Researcher: The target is an acetyltransferase from Clostridia: MSLVIRKIEENDYKDVEILTREAFWNVYKPGCCEHLVVNNIHKDKKSIEDLELVALYDNKIIGHIVCTKGQVKGVDNETFITFGPLSIMPEFQGNGIGSKLISISLQKATRLGYSAVLITGDDNYYTRFGFEPASKYGIHMEGIPVEDEAPFFMVKVLKEGALDNINGYYVFDDCYNVSDDEVDEFDKEFTPKVKEVREGQLF

The starting nanobody, numbered sequentially along its chain, is: QVQLQESGGGLVQPGGSLRLSCAASGDISNIKIIGWYRQSPGKQRELVATILYIIGLSHVYSVKGRFTISRENAKNAWYLQMNSLKPEDTGVYYCHAFDIRRDESWGQGTQVTVSS

Folding the sequences together gives this model.
Amino acid sequence: MSLVIRKIEENDYKDVEILTREAFWNVYKPGCCEHLVVNNIHKDKKSIEDLELVALYDNKIIGHIVCTKGQVKGVDNETFITFGPLSIMPEFQGNGIGSKLISISLQKATRLGYSAVLITGDDNYYTRFGFEPASKYGIHMEGIPVEDEAPFFMVKVLKEGALDNINGYYVFDDCYNVSDDEVDEFDKEFTPKVKEVREGQLF
Amino acid sequence: QVQLQESGGGLVQPGGSLRLSCAASGDISNIKIIGWYRQSPGKQRELVATILYIIGLSHVYSVKGRFTISRENAKNAWYLQMNSLKPEDTGVYYCHAFDIRRDESWGQGTQVTVSS
């Protein structure tokens, strides 16, 4: 048994797309879209490469995290980041690999001088990494009223004082917006899989 | 631009259930966020449940564990399932959409009344 976590390499790109497709397939919709997001992040050079990690078991990629830059409106700097997608091969989930990927990426982001990480997700999971509602710092998500706590929209401050005198709306990179038609065309490059309607899907 | 129409409100006894429907038309493929809000008498609108359609970052959030937002697969309708209703849940319930062009749309609202 050997688990290795390392920085992504260009030769990994197709394997991480396959991993992402496996990790998200039929989770939120019949099929998935997240592999196209990863492809676009790479193709459009949106990844913060020093923060993009893969986890390998027996020399096979079974985990992946990617980070992109976002922006607080009215703040002219590039020190706010988001991670996602985070993908773990289904048979390896629940073994703490995702937490290791997050922790290592956050440590690297701190060393590289980034100010803060902003994400959406399960607040019960992410508070262990020091995330808290972004609204406490006056940072809000467009489309959600500023008076709502919005505990699913969270921030981790990486640099002491970095959010002092900062408030406004956070905008995620547009790489996270893909269409069904684009995904259907892209998915033709992969081995066919069965799309299934499942209870609790969002799409 | 998206147009929204709520339905399914009504009078229900405490402990009962209702399922609200939000029918959408127009450029629905551009929706980034869809949510249910309620306005109780004398209060501001408040978020009840939301779905975030930011791929790779998607998230479902409900303020009350008794409420669940959902979508009928590939249909132009979203639902709010409200269970174990209490008198304090009384109010007008609005569907809201925010799209990729930063346009927002509100429905006209549907009244929910929880009383004996």

Modeller: All structures and binding outcomes here are computed predictions, not measurements.

Researcher: What does p.Tyr53Phe/p.Ile55Leu do in the binder's CDR2?

Modeller: Tyr53 hydrogen-bonds to the backbone of target Leu202, while Ile55 touches target Cys33, Glu34, Val37, Val178 and Phe203. The variant underperforms badly in silico. Phe53 lacks that bond, and Leu55 moves toward target Thr82, Ile119 and Phe172. Either change could be responsible.

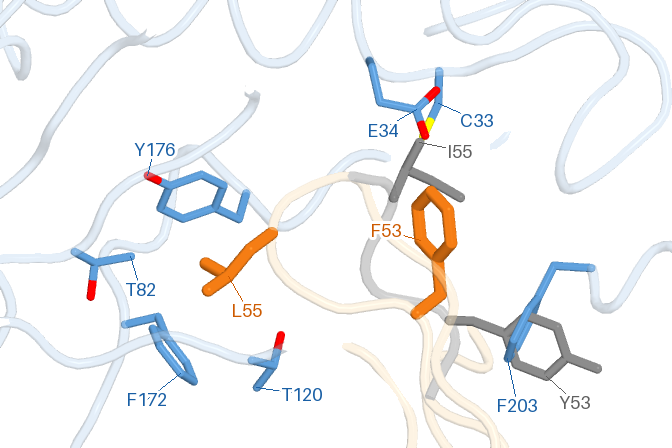
p.Tyr53Phe/p.Ile55Leu near target Glu34, Phe172 and Phe203, with the old binder overlaid on the new pose, old side chains gray, new ones orange and target residues blue. Only one of the repeated predictions is pictured each time, with dashes for its possible hydrogen bonds; some don't hold up in repeat predictions, and the text doesn't count them.

Researcher: And p.Thr50Gly/p.Tyr53His?

Modeller: Thr50 rests against target Phe152, and Tyr53 against target Leu202 and Phe203. This is a poorer predicted binder. The pose shifts, Gly50 has no stable contact, and His53 trades Leu202 for target Tyr28. Removing the threonine side chain may cost the loop a support.

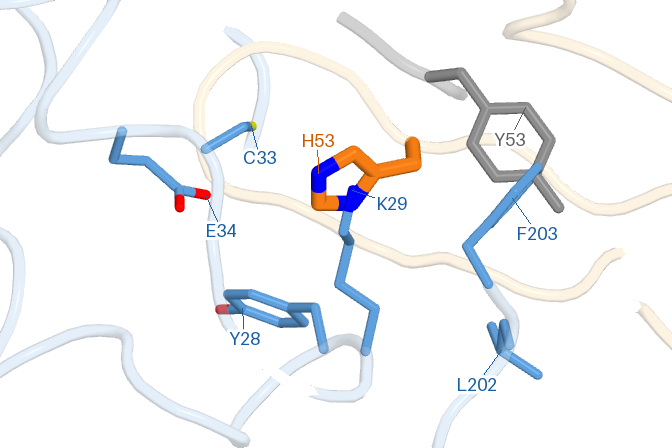
p.Tyr53His beside target Tyr28, Leu202 and Phe203.

Researcher: What about p.Tyr53Leu/p.Ser58Gln, where the serine only grazes target Tyr28 and Phe203?

Modeller: It outperforms the starting design in silico and becomes the incumbent. Leu53 gives up tyrosine's hydrogen bond but still meets target Leu202 and Phe203. Gln58 lies against both, plus Tyr28, and hydrogen-bonds to target Glu34. Its longer reach plausibly helps, though the mutations aren't separated.

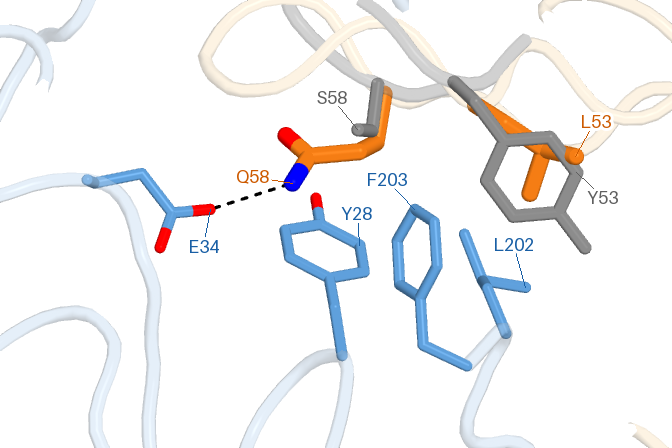
p.Tyr53Leu/p.Ser58Gln with target Tyr28, Glu34, Leu202 and Phe203.

Researcher: How does p.Leu53Phe/p.Gln58Asn change those same contacts?

Modeller: The result is a much poorer predicted binder. Phe53 keeps only target Phe203, and Asn58 only target Tyr28. One methylene shorter than glutamine, asparagine probably cannot span the patch, and the ring at 53 may also fit awkwardly.

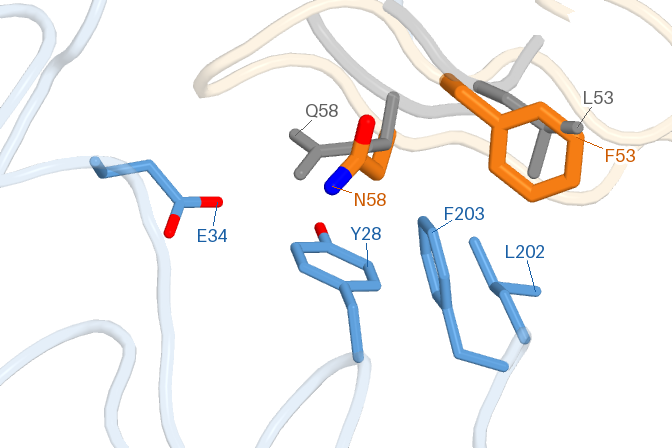
p.Leu53Phe/p.Gln58Asn with target Tyr28, Glu34, Leu202 and Phe203.

Researcher: What happens with p.Ile54Ser/p.Leu57Ile?

Modeller: Both original residues lean on target Phe172 and Tyr176, and Leu57's backbone bonds to target Thr120. In silico, the variant underperforms by a wide margin. Ile57 keeps the aromatic contacts without the bond, while Ser54 hardly reaches the target. A small polar residue likely covers those rings poorly.

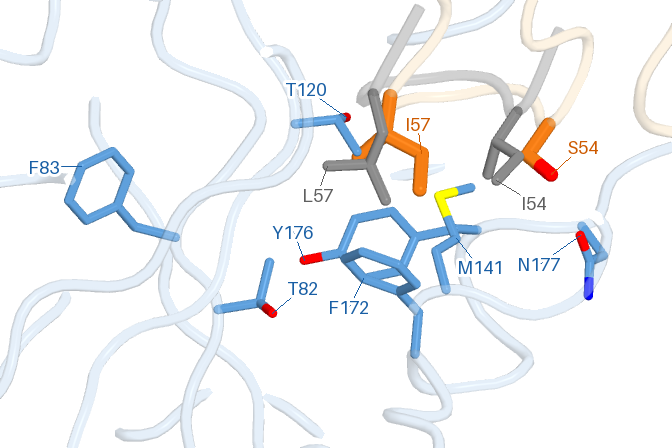
p.Ile54Ser/p.Leu57Ile near target Thr120, Phe172 and Tyr176.

Researcher: And p.Leu52Arg/p.Phe98Leu?

Modeller: Leu52 sits among target Thr120, Met141 and Phe152, while Phe98 in CDR3 covers target Glu142 and Gly143. Predicted binding is far poorer. No reliable pose emerges, so the new contacts are unknown, but burying a charge in that largely nonpolar patch would be costly.

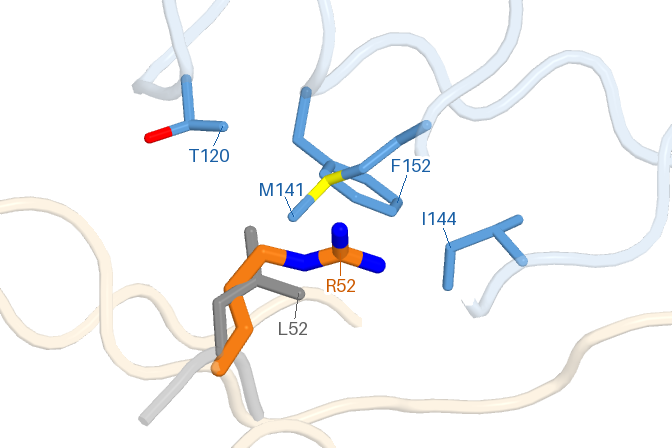
p.Leu52Arg, overlaid on the earlier design's pose, near target Thr120, Met141 and Phe152.

Researcher: Does p.Ile51Tyr/p.Leu52Gly behave differently?

Modeller: Ile51 touches target Leu202, and Leu52 occupies the patch just described. The variant underperforms heavily in silico. In a shifted pose, Tyr51 hydrogen-bonds to the backbone of target Leu202 and Phe203, but Gly52 leaves leucine's place empty. The new bonds apparently cannot compensate.

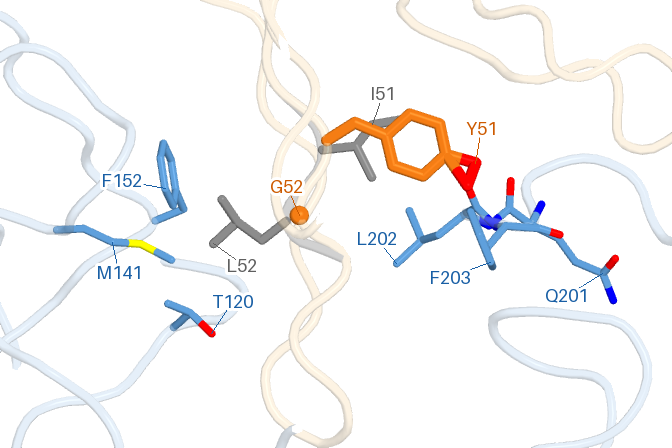
p.Ile51Tyr/p.Leu52Gly with target Met141, Phe152, Leu202 and Phe203.

Researcher: What about p.Ile33Asp/p.Ile51Phe?

Modeller: Ile33, in CDR1, lies on target Gly143, and Ile51 on target Leu202. This is a far poorer predicted binder. Phe51 retains its partner, but Asp33 finds none and the pose moves. A carboxylate may be unwelcome so near target Glu142, or the bulkier ring may displace CDR2.

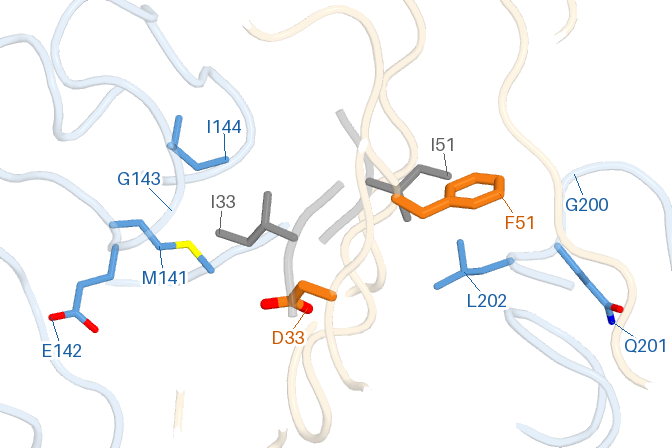
p.Ile33Asp/p.Ile51Phe near target Glu142, Gly143 and Leu202.

Researcher: How does p.Asn30Ser/p.Leu53Asn fare?

Modeller: Asn30 in CDR1 has no lasting contact, while Leu53 touches target Leu202 and Phe203. The variant is a better predicted binder, and both mutations enter the incumbent. Ser30 stays uninvolved and Asn53 keeps only Phe203. Binder Ile51 now reaches Phe203 too, and binder Ile55 makes a backbone hydrogen bond with target Tyr176. The loop may settle better, but the contacts give no clear explanation.

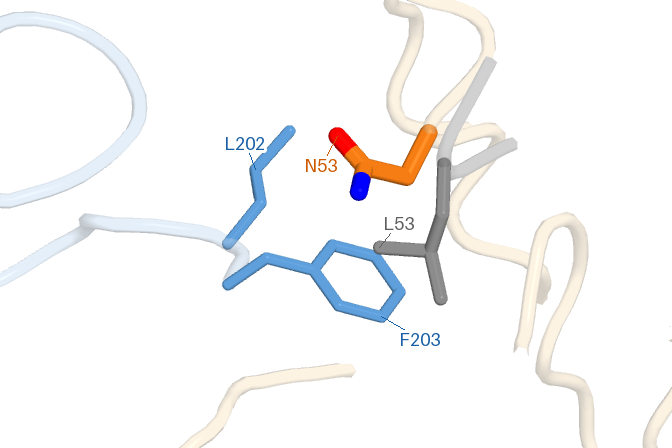
p.Leu53Asn beside target Leu202 and Phe203.

Researcher: And p.Leu57Thr/p.Asp99Thr?

Modeller: Leu57 contacts target Thr82, Thr120, Phe172 and Tyr176, whereas Asp99 in CDR3 has no steady partner. The pair outperforms the incumbent in silico and is carried forward. Thr57 moves to target Tyr28, binder Ile55 picks up target Thr82 and Ile119, and binder Lys32 bonds to target Asn177. The smaller residue may make room for Ile55. Thr99 still has no partner, although shedding a negative charge could help against this acidic surface.

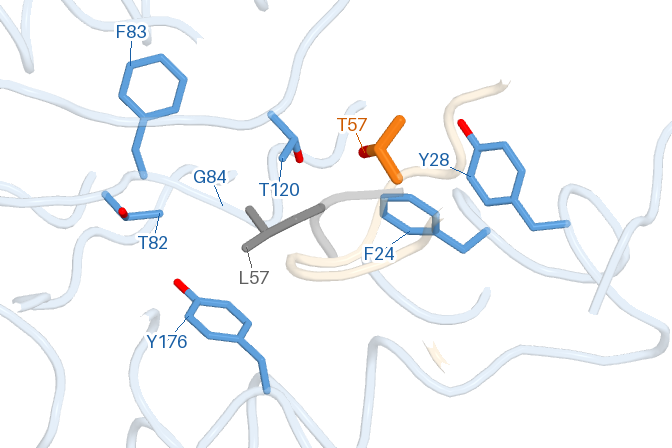
p.Leu57Thr with target Tyr28, Thr82, Thr120 and Tyr176.

Researcher: What does p.Thr50Tyr/p.Ile51Phe do?

Modeller: Thr50 now meets target Ile144 and Phe152, and Ile51 target Leu202 and Phe203. The variant underperforms severely in silico. Phe51 keeps both partners, while Tyr50 leaves Phe152 and hydrogen-bonds to target Asp148. The pose shifts and binder Leu47 loses its backbone bond to Asp148, suggesting that the two rings are too bulky together.

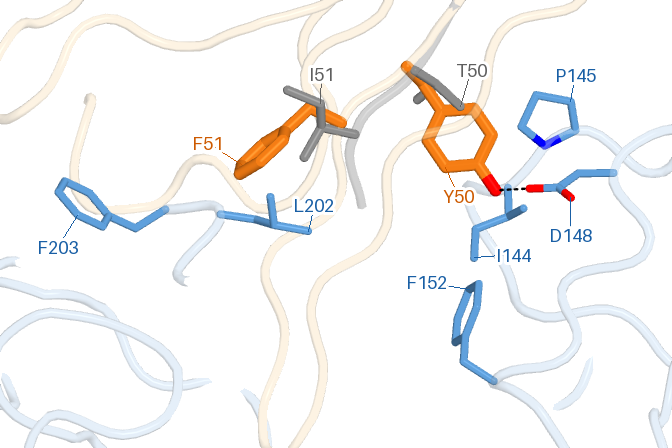
p.Thr50Tyr/p.Ile51Phe, with the old binder overlaid on the new pose, near target Asp148, Phe152 and Leu202.

Researcher: What about p.Leu52Val/p.Gly56Leu?

Modeller: Leu52 still spans target Thr120, Met141 and Phe152, and Gly56 just brushes target Phe24, Tyr28 and Glu34. It is a poorer predicted binder. Val52 no longer reaches Thr120. Leu56 gains target Glu34, Val37, Pro85 and Tyr176, but binder Lys32 loses target Asn177. Filling that space may disturb the fit elsewhere.

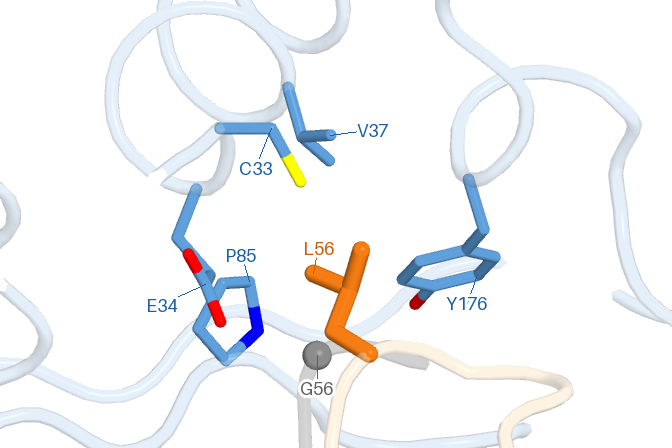
p.Gly56Leu among target Glu34, Val37, Pro85 and Tyr176.

Researcher: And p.Ile33Leu/p.Gly56Ser?

Modeller: Ile33 covers target Gly143 and Ile144, while Gly56 makes only glancing contact. The incumbent outperforms this variant by far in silico. Leu33 keeps only Ile144, and Ser56 touches target Glu34 and Pro85. Isoleucine's branching may matter, or the loop may need glycine's flexibility.

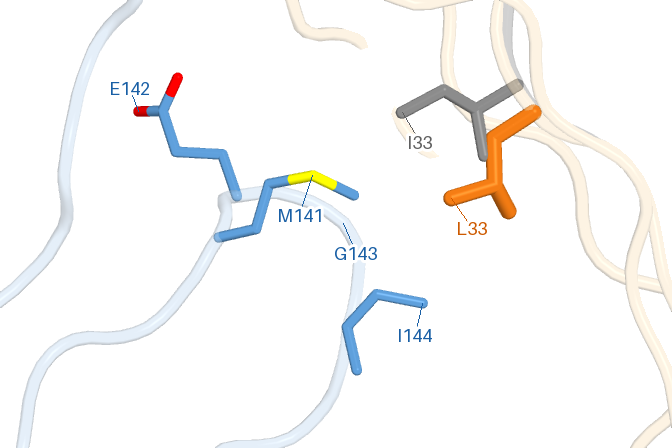
p.Ile33Leu beside target Gly143 and Ile144.

Researcher: How about p.Leu52Trp/p.Arg102Asp?

Modeller: Leu52 has its three target partners, and Arg102 in CDR3 forms salt bridges with target Glu142 and Asp174, also bonding to the backbone of target Phe172. The prediction is a much poorer binder. Trp52 hydrogen-bonds to target Thr120 but loses Met141. Asp102 faces Glu142 with the same charge, so repulsion probably replaces attraction.

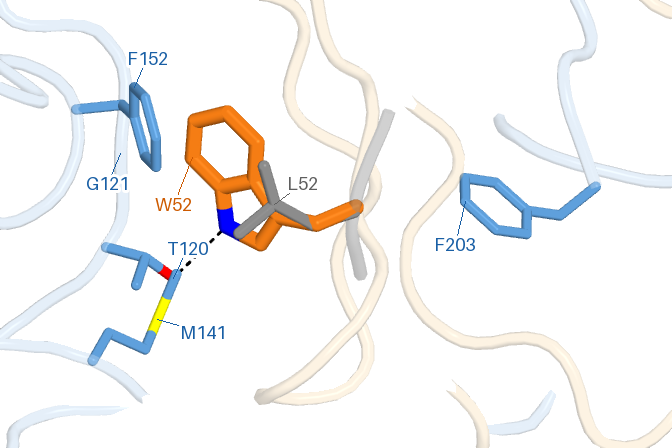
p.Leu52Trp near target Thr120, Met141 and Phe152.

Researcher: What happens with p.Lys32Thr/p.Ile100Phe?

Modeller: Lys32 in CDR1 hydrogen-bonds to target Asn177 and the backbone of target Tyr176. Ile100 in CDR3 touches target Ser179 and bonds to Asn177 through its own backbone. This variant underperforms greatly in silico. Thr32 only skims target Phe203, and Phe100 rests on Asn177 without bonding. Losing those hydrogen bonds is the likely cost.

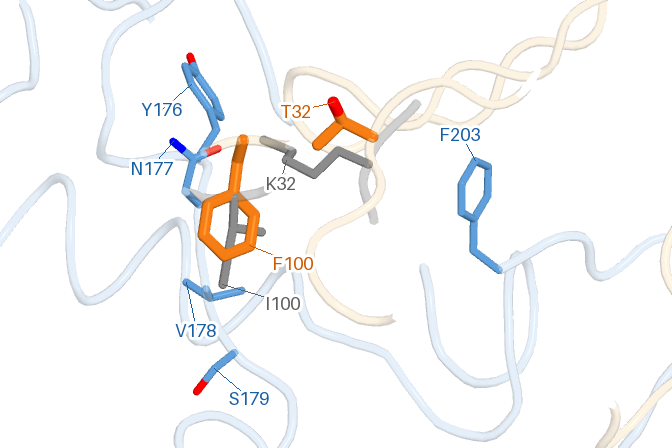
p.Lys32Thr/p.Ile100Phe with target Tyr176, Asn177, Ser179 and Phe203.

Researcher: And p.Thr50Glu/p.Thr57Tyr?

Modeller: Thr50 contacts target Ile144 and Phe152, and Thr57 target Tyr28. The variant is a far poorer predicted binder. Glu50 loses Phe152 and brings negative charge near target Asp148, while Tyr57 turns toward target Thr120, Gly121 and Asp122. Repulsion and extra bulk could each contribute.

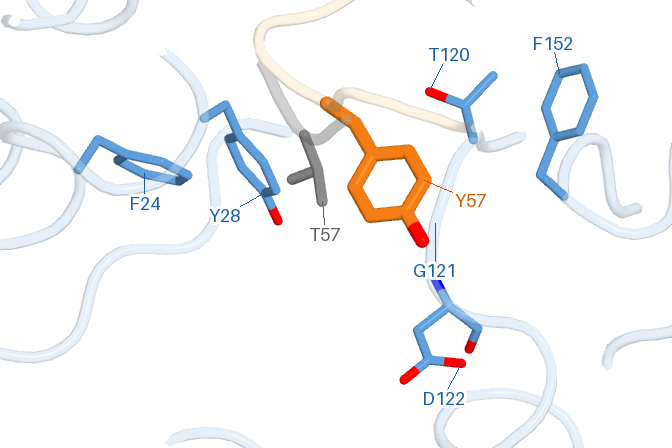
p.Thr57Tyr with target Tyr28, Thr120, Gly121 and Asp122.

Researcher: What about p.Ile33Asn/p.Arg102Lys?

Modeller: Ile33 lies on target Gly143 and Ile144, and Arg102 bridges target Glu142 and Asp174. In silico, it underperforms markedly. The pose shifts, Asn33 has no stable contact, and Lys102 scarcely reaches either acid. Lysine keeps the charge but may lack the geometry to engage both, though the change at 33 could also explain the result.

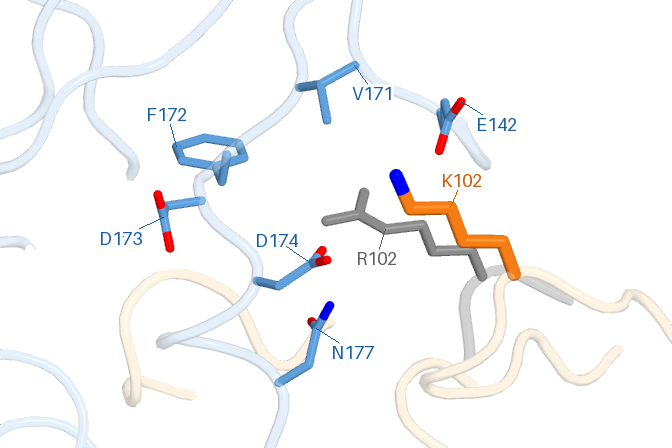
p.Arg102Lys near target Glu142, Phe172 and Asp174.

Researcher: Which design comes out best overall?

Modeller: The incumbent, carrying p.Asn30Ser/p.Tyr53Asn/p.Leu57Thr/p.Ser58Gln/p.Asp99Thr, is a far better predicted binder than the start, with a confidently modelled interface: QVQLQESGGGLVQPGGSLRLSCAASGDISSIKIIGWYRQSPGKQRELVATILNIIGTQHVYSVKGRFTISRENAKNAWYLQMNSLKPEDTGVYYCHAFTIRRDESWGQGTQVTVSS

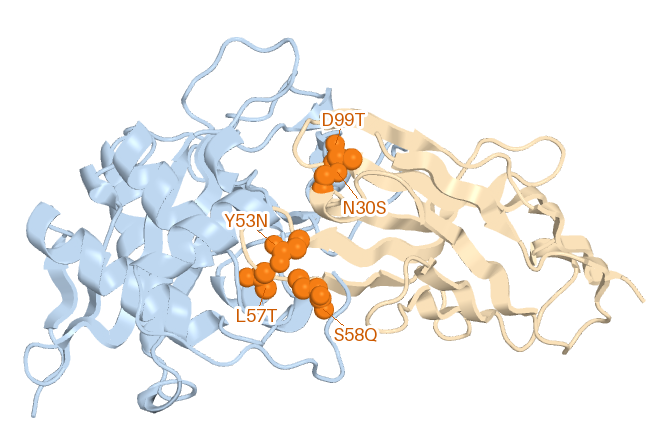
The whole final complex, with the target pale blue, the binder pale orange and side chains that differ from the start as orange spheres.

Researcher: So what does this target want from a binder?

Modeller: Mutations came in pairs, so individual preferences are inferences. The predictions favor an aliphatic CDR2: Ile51 against target Leu202 and Phe203, Leu52 against target Met141 and Phe152, and Ile54 and Ile55 against target Phe172. Around these, they favor compact Thr50, Asn53 and Thr57, flexible Gly56, and Gln58, long enough to span target Tyr28, Leu202 and Phe203.

Outside CDR2, they favor binder Ile33 and Phe98 over target Gly143, Lys32 and Ile100's backbone bonding to target Asn177, and Arg102 pairing with target Glu142 and Asp174.

They disfavor aromatic replacements at binder positions 50 to 53, charge or lost bulk at 52, and acidic residues at 33, 50 and 102, near the target's own acids. New contacts offer little predicted benefit when they come at the expense of this arrangement.